Designing a nanobody against a C2H2-type domain-containing protein

The surface this nanobody covers is made of a strand and a helix near the target's N-terminus, together with a loop from much later in the chain. The target is a C2H2-type domain-containing protein from Nitrospirota, possibly just one domain of it. Every structure and binding outcome described here is computed rather than measured.

Target sequence: MTQIIRSGAFLQQCWSVHPLCVQIKRMAGDRTLVLICTSCKSAHHLALGMVTPQESAAQAPTGSAAGGAADRGAALLTDCVARHQAALTLRDMDVFQDLVRFRCAECRRHYEVTVSSFETHQR

Starting nanobody: EVQLVESGGGLVQAGESLRLSCAASGSTSSILMTGWYRQPPGKQREGVAAISSVGVTFYAESVKGRFAISKANAKNTVYLQMNSLRPEDTAVYYCKVNTADRPYWGQGTQVTVSS

Computed backbone of the complex, before any changes:
């Protein structure tokens, strides 16, 4: 039976115990990032708040994004998920602020992401 | 449906220790993580320490090496041992639990560290 967990605590624990099993799977719907844990057999749905890209090298975005810097960050992350999924990794979590940080090894770009809600689906 | 009772706060001198307790009752089997947050006078609430249901611990950088979080599963109680206290640690300390459905907060306990 699938259990729905609406707390980020399960992802935080999952990544802390077996970080290599936590993989970015896809972007779903409007601004929901899906991660999976191959050890726990869980799917973590992260509703994205602010996405702040931080460049290792200066680079204009390759995907088009309308609006301000927050919209551009989400568009850049969406493009990375679509094009560089295997190179995109979860690097850090701040359990007290519901922040997650990703790095794309292809773009050499970091993303700091606030998560407005968590939803874990566990078999 | 989780109730939290905090205890152990008080007035101490700098360099002394205190141990805070957070006792949980109700639907305690649903608790995934328990943490301590603090609100210093005139400042925003900030995270201090947390422990997961399987014992993984997390600490704010400002308290690493001085504070230790632990739990007694048989008592549904989480402890925060606060050593080498500083005046900057003065705050109302809140216990928070995360369950699958929602967080629950305690009412807070005052810790005052005088110089």
């Amino acid at each position: 039976m699938t259990q729905i967990i609406r707390s980020g605590a399960f992802l935080q624990q999952c990544w802390s115990v077996h970080p290599l099993c936590v993989q970015i799977k896809r972007m779903a719907g409007d601004r929901t990032l899906v991660l999976i844990c191959t050890s726990c057999k869980s799917a973590h749905h992260l509703a994205l708040g602010m996405v702040t890209p931080q460049e290792s090298a200066a680079q204009a975005p390759t995907g088009s994004a309308a609006g301000g810097a927050a919209d551009r960050g989400a568009a850049l992350l969406t493009d990375c998920v679509a094009r560089h999924q295997a190179a995109l990794t979860l690097r850090d979590m701040d359990v007290f602020q519901d922040l997650v940080r990703f790095r794309c090894a292809e773009c050499r770009r970091h993303y700091e992401v606030t998560v407005s809600s968590f939803e874990t689906h566990q078999r | 449906e989780v109730q939290l009772v905090e205890s152990g706060g008080g007035l101490v001198q700098a360099g002394e220790s205190l141990r805070l307790s957070c006792a949980a009752s109700g639907s305690t089997s649903s608790i995934l993580m328990t943490g301590w947050y603090r609100q210093p006078p005139g400042k925003q609430r900030e995270g201090v320490a947390a422990i997961s249901s399987v014992g993984v611990t997390f600490y704010a950088e400002s308290v690493k090496g001085r504070f230790a979080i632990s739990k007694a599963n048989a008592k549904n109680t989480v402890y925060l041992q606060m050593n080498s206290l500083r005046p900057e640690d003065t705050a109302v300390y809140y216990c928070k639990v995360n369950t699958a459905d929602r967080p629950y907060w305690g009412q807070g306990t005052q810790v005052t560290v005088s110089s």

Numbering runs sequentially along each chain, without an antibody scheme. Substitutions are always in the binder, and each variant is compared with the parent, the best design so far.

Binder Asp101, in CDR3, forms a salt bridge with target Arg6. What does p.Asp101Glu do?

Prediction: The effect is about neutral, and the parent stays. Glutamate keeps the charge but makes no steady target contact, which suggests that this salt bridge contributes little.

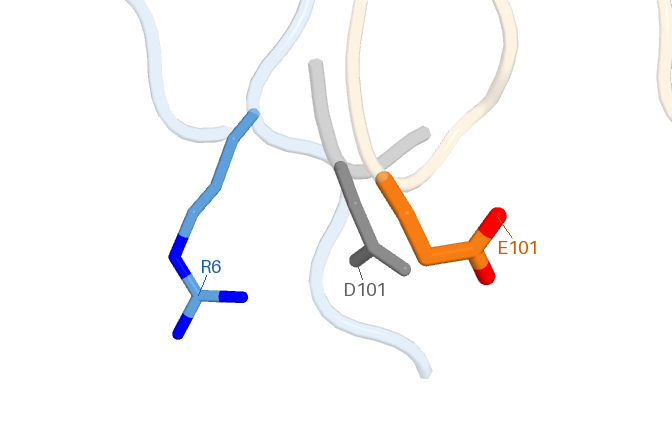
Close-up of p.Asp101Glu near target Arg6, with the old side chain gray, the new one orange and target residues blue. Throughout, dashed lines are the polar contacts of just the one model drawn; the description keeps to bonds found in a majority of the models.

Binder Met33, in CDR1, rests against Ala9 of the target helix. How does p.Met33Lys fare?

Prediction: The substitution is computed to be unfavorable and is dropped. The variant cannot be placed on the target with confidence, perhaps because a charge is costly to bury against alanine's methyl group.

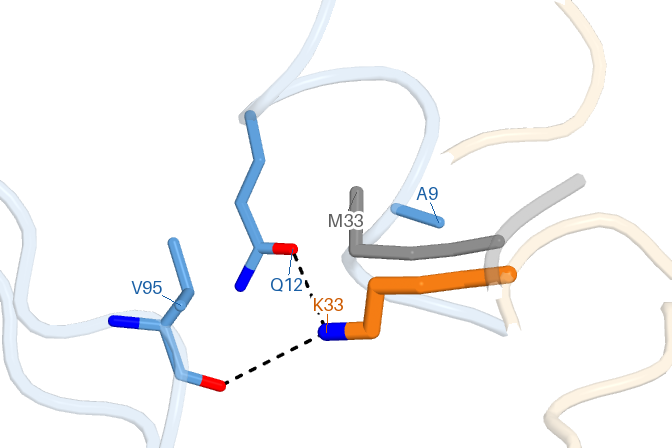
Close-up of p.Met33Lys with target Ala9, Gln12 and Val95.

In CDR1, binder Leu32 grazes target Ile5 and Ser7. In CDR3, Ala100 lies against target Ile5 and forms a backbone-to-backbone hydrogen bond with Arg6. What follows from p.Leu32Ser with p.Ala100Ser?

Prediction: The predicted loss is large, with no reliable binding orientation, so the parent stands. Both positions become polar near a hydrophobic isoleucine, a possible mismatch, though this pair cannot show which matters more.

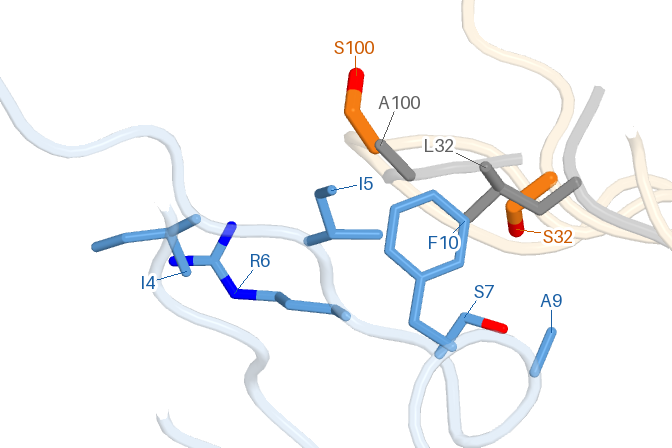
Close-up of p.Leu32Ser and p.Ala100Ser with target Ile5, Arg6, Ser7 and Ala9.

Binder Phe58, in CDR2, leans on target Val95, while Leu32 skims Ile5 and Ser7. What happens with p.Leu32Glu and p.Phe58Tyr?

Prediction: The pair is expected to reduce affinity sharply and is discarded. The placement is again uncertain. A new charge or a new hydroxyl could be poorly tolerated beside these partly nonpolar surfaces.

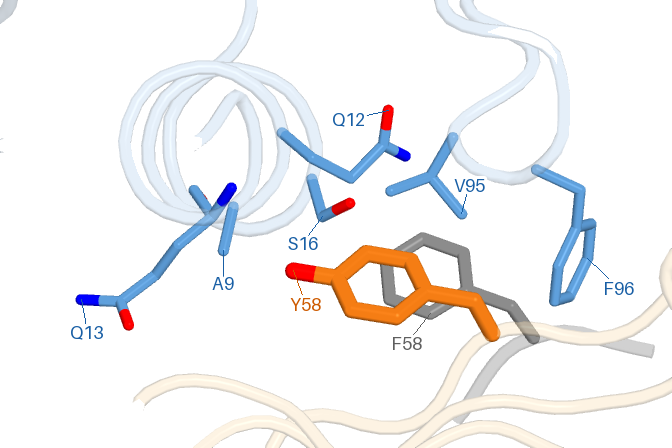
Close-up of p.Phe58Tyr with target Gln12, Ser16, Val95 and Phe96.

The parent has Phe58 against target Val95 and Asp101 paired with target Arg6. How does it respond to p.Phe58His with p.Asp101Gly?

Prediction: The modelled interface deteriorates, and neither substitution is kept. His58 touches target Gln12, Val95 and Phe96, but Gly101 has no lasting contact and binder Ser52 loses its hydrogen bond to target Gln13. That lost bond, a more polar ring or a looser CDR3 could each contribute.

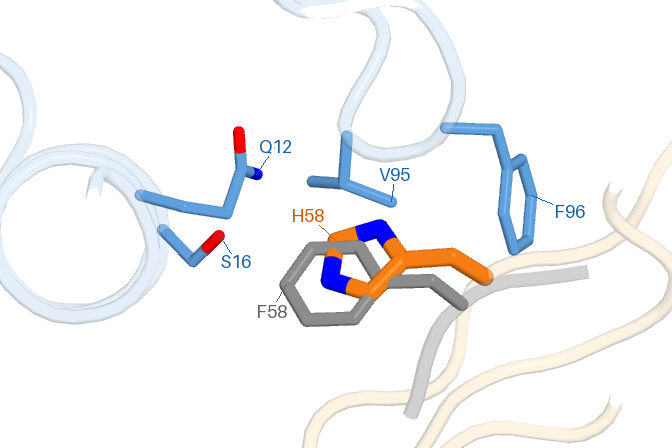
Close-up of p.Phe58His with target Gln12, Val95 and Phe96.

Binder Phe58 and Ala100 meet target Val95 and Ile5, respectively. What is the effect of p.Phe58Gln with p.Ala100Asp?

Prediction: The predicted effect is negative, leaving the parent in place. Gln58 hydrogen-bonds to the target backbone at Met93 and Val95, and Asp100 bonds to target Gln3 while retaining alanine's contacts. The new bonds may not repay the cost of stripping water from polar groups and giving up an aromatic ring.

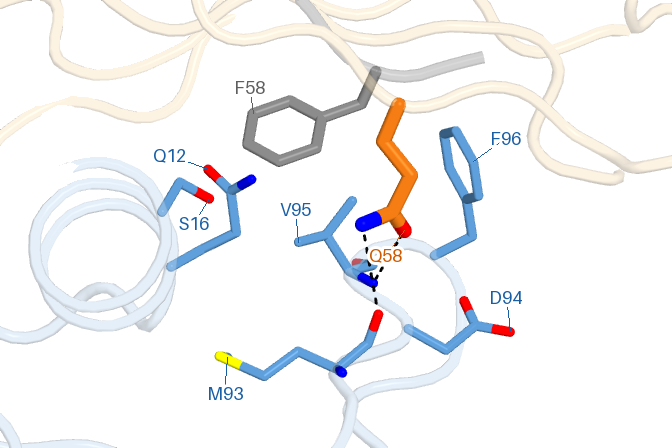
Close-up of p.Phe58Gln with target Met93, Val95 and Phe96.

Binder Tyr59, in CDR2, only brushes target Phe96, and Ala100 sits by Ile5 and Arg6. What comes of p.Tyr59Arg with p.Ala100Met?

Prediction: This is a predicted gain, and the variant becomes the parent. Met100 keeps the backbone bond to target Arg6 and lies across Gln3 and Ile5, while binder Phe58 now also meets target Phe96. Arg59 stays peripheral. Methionine's long, flexible side chain plausibly covers more of the strand, but neither substitution is tested alone.

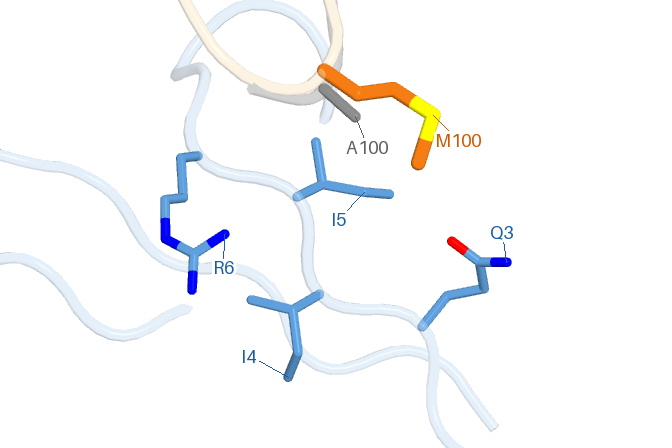
Close-up of p.Ala100Met with target Gln3, Ile5 and Arg6.

Binder Asn98, in CDR3, makes only glancing contact with target Ser7. What does p.Asn98Lys change?

Prediction: The modelled interface improves, and this variant is the new parent. Lys98 runs along target Ala9, hydrogen-bonds to Gln12 and the Val95 backbone, and forms a salt bridge with target Asp98. Lysine probably suits the site because its carbon chain covers alanine while its charged tip reaches waiting oxygen atoms. Binder Leu32 also settles against target Ala9, and Phe58 against Ser16.

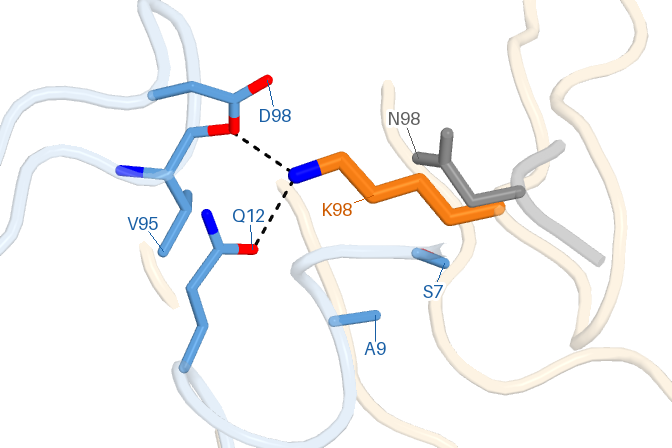
Close-up of p.Asn98Lys with target Ala9, Gln12, Val95 and Asp98.

In CDR2, binder Ser53 and Arg59 lightly touch target Gln13 and Phe96, respectively. How do p.Ser53Thr and p.Arg59Trp fare together?

Prediction: The pair is expected to enhance affinity, and both substitutions pass into the parent. The new residues remain just as marginal to the interface, so the contacts do not explain the gain.

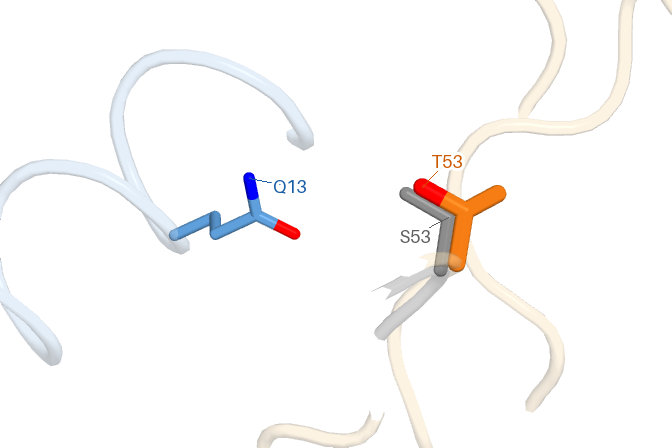
Close-up of p.Ser53Thr with target Gln13.

Binder Val56, in CDR2, skirts target Gln13, Ser16 and Val17, and Thr99, in CDR3, skirts Ser7. What results from p.Val56Ala with p.Thr99Ala?

Prediction: The modelled interface is about as good as before, and the parent is retained. Ala56 still grazes target Ser16 and Val17, and Ala99 grazes Ser7. The trimmed atoms apparently do little at this rim.

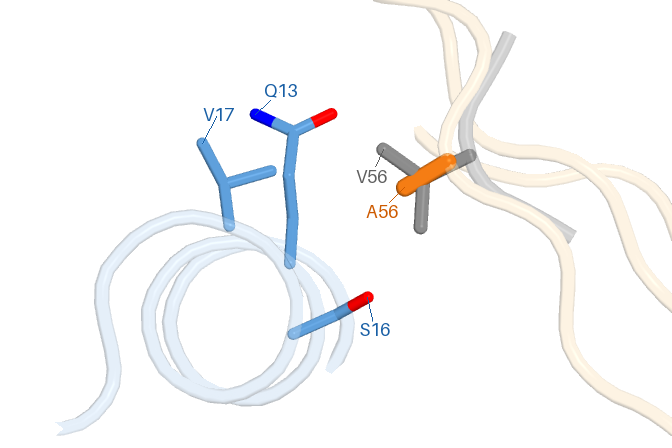
Close-up of p.Val56Ala with target Gln13, Ser16 and Val17.

Binder Leu32 now rests on target Ala9, with Thr53 at the fringe of Gln13. What do p.Leu32Phe and p.Thr53Asn do?

Prediction: The combination is computed to be strongly unfavorable and is set aside. Phe32 contacts target Ile5 and Phe10 instead of Ala9, while Asn53 remains peripheral. The ring may be too bulky for leucine's place, although an effect of asparagine cannot be excluded.

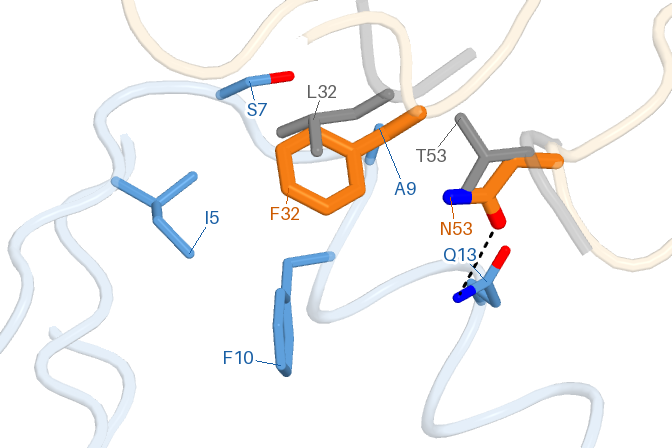
Close-up of p.Leu32Phe and p.Thr53Asn with target Ile5, Ala9, Phe10 and Gln13.

Binder Leu32 and Lys98 both touch target Ala9, and the lysine also bonds to Gln12, Val95 and Asp98. What about p.Leu32Phe with p.Lys98Tyr?

Prediction: A large loss is predicted, so the parent stays. Phe32 spreads over target Ile5, Ala9 and Phe10, but Tyr98 keeps only the Ala9 contact. The hydrogen bonds from binder Ser52 to target Gln13 and from Met100 to Arg6 also vanish. Two rings may crowd the helix while forfeiting lysine's polar network.

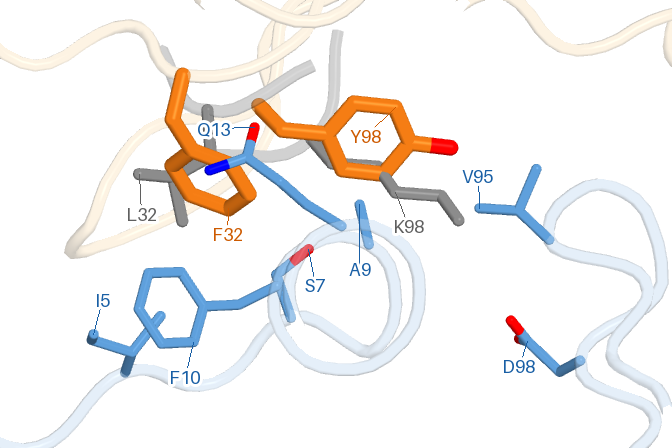
Close-up of p.Leu32Phe and p.Lys98Tyr with target Ala9, Phe10, Val95 and Asp98.

In CDR2, binder Ser52 hydrogen-bonds to target Gln13, and Phe58 fits against Ser16, Val95 and Phe96. How does the design take p.Ser52Leu with p.Phe58Trp?

Prediction: The modelled interface deteriorates markedly, and the pair is dropped. Leu52 touches target Gln12 and Gln13 but has no hydroxyl to bond with, and Trp58 trades Ser16 for Gln12. Binder Met33 leaves target Ala9, and Lys98 loses its bond to Gln12, suggesting that the added bulk displaces neighbors.

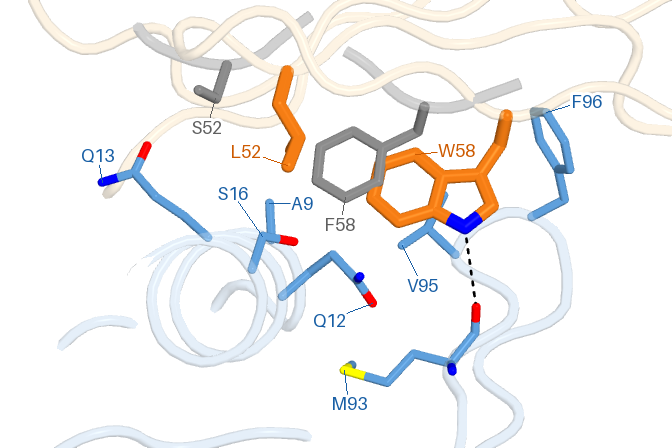
Close-up of p.Ser52Leu and p.Phe58Trp with target Gln12, Gln13, Val95 and Phe96.

Binder Val54, in CDR2, lies against target Gln13. What follows from p.Val54Thr?

Prediction: Expected affinity is essentially unchanged, and the parent remains. Threonine, shaped much like valine, keeps the contact and adds a hydrogen bond to Gln13, which may merely replace one with water.

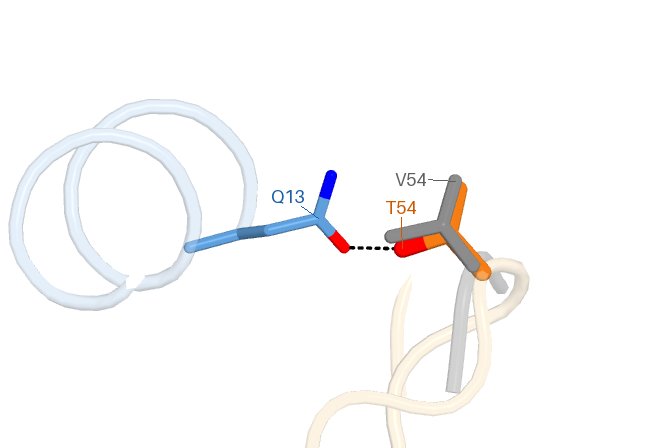
Close-up of p.Val54Thr with target Gln13.

Binder Phe58 spans target Ser16, Val95 and Phe96. What is the effect of p.Phe58Gly?

Prediction: The predicted effect is strongly negative, and the parent is kept. No dependable arrangement of the complex emerges. Because this substitution comes alone, it points to phenylalanine as an anchor between the target's helix and loop, though glycine may also loosen the binder's backbone.

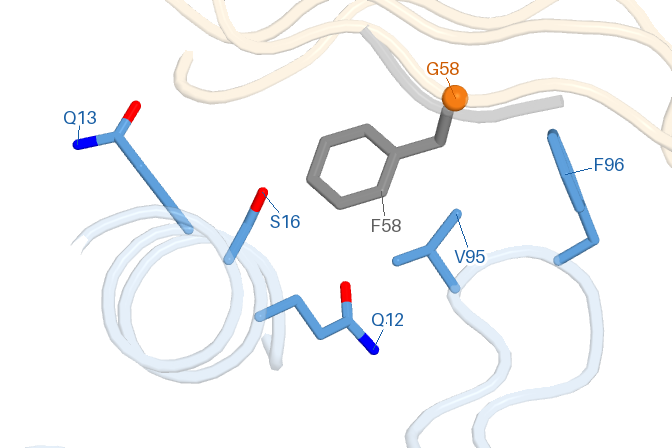
Close-up of p.Phe58Gly, with the variant laid onto the parent's pose, showing target Ser16, Val95 and Phe96.

Binder Leu32 sits against target Ala9. How does p.Leu32Ser fare by itself?

Prediction: It is expected to reduce affinity greatly and is not adopted. Ser32 hydrogen-bonds to target Ser7 but leaves Ala9, and binder Ser52 loses contact with target Gln13. With the glutamate and phenylalanine variants, this suggests that a medium-sized aliphatic side chain helps seat the binder.

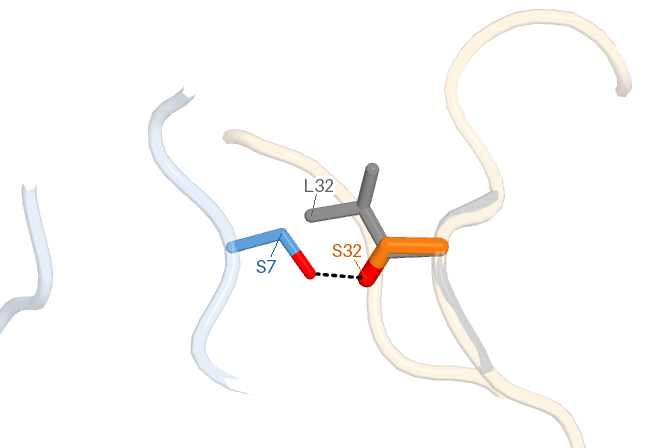
Close-up of p.Leu32Ser, with the parent laid onto the variant's pose, showing target Ser7.

The best design carries p.Ser53Thr, p.Tyr59Trp (by way of arginine), p.Asn98Lys and p.Ala100Met. It is predicted to bind far better than the starting nanobody, with a confidently modelled interface.

Final sequence: EVQLVESGGGLVQAGESLRLSCAASGSTSSILMTGWYRQPPGKQREGVAAISTVGVTFWAESVKGRFAISKANAKNTVYLQMNSLRPEDTAVYYCKVKTMDRPYWGQGTQVTVSS

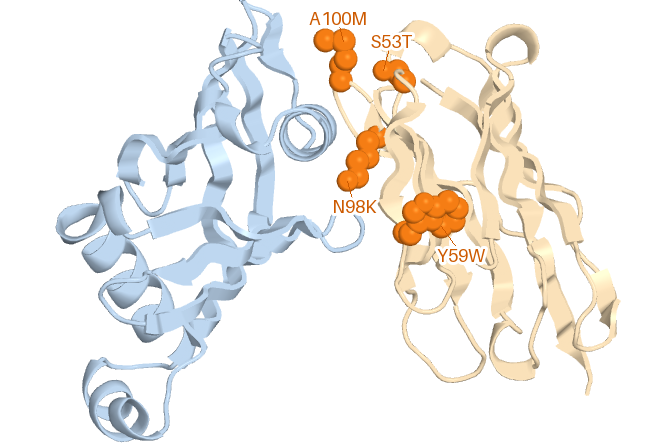
The whole final complex, with the target pale blue, the binder pale orange and side chains that differ from the start as orange spheres.

For this target, the predictions favor nonpolar cover for Ala9 from binder Leu32 and Met33, and a phenylalanine at binder position 58 against target Ser16, Val95 and Phe96. Binder Tyr37 and Ala50 also contact Phe96, but are untested. At binder position 98, they favor a long, positive side chain that reaches target Gln12, the Val95 backbone and Asp98. With less certainty, they favor a small hydrogen-bonding residue at 52 for target Gln13, and methionine at 100, lying against target Gln3 with its backbone bonded to Arg6.

Binder positions 54, 56, 99 and 101 appear to tolerate modest changes, while Thr53 and Trp59 help as a pair for unclear reasons. The predictions argue against a charge at 33, polar or bulky replacements at 32, and removing the ring at 58. They also discourage trading a close nonpolar fit for extra hydrogen bonds.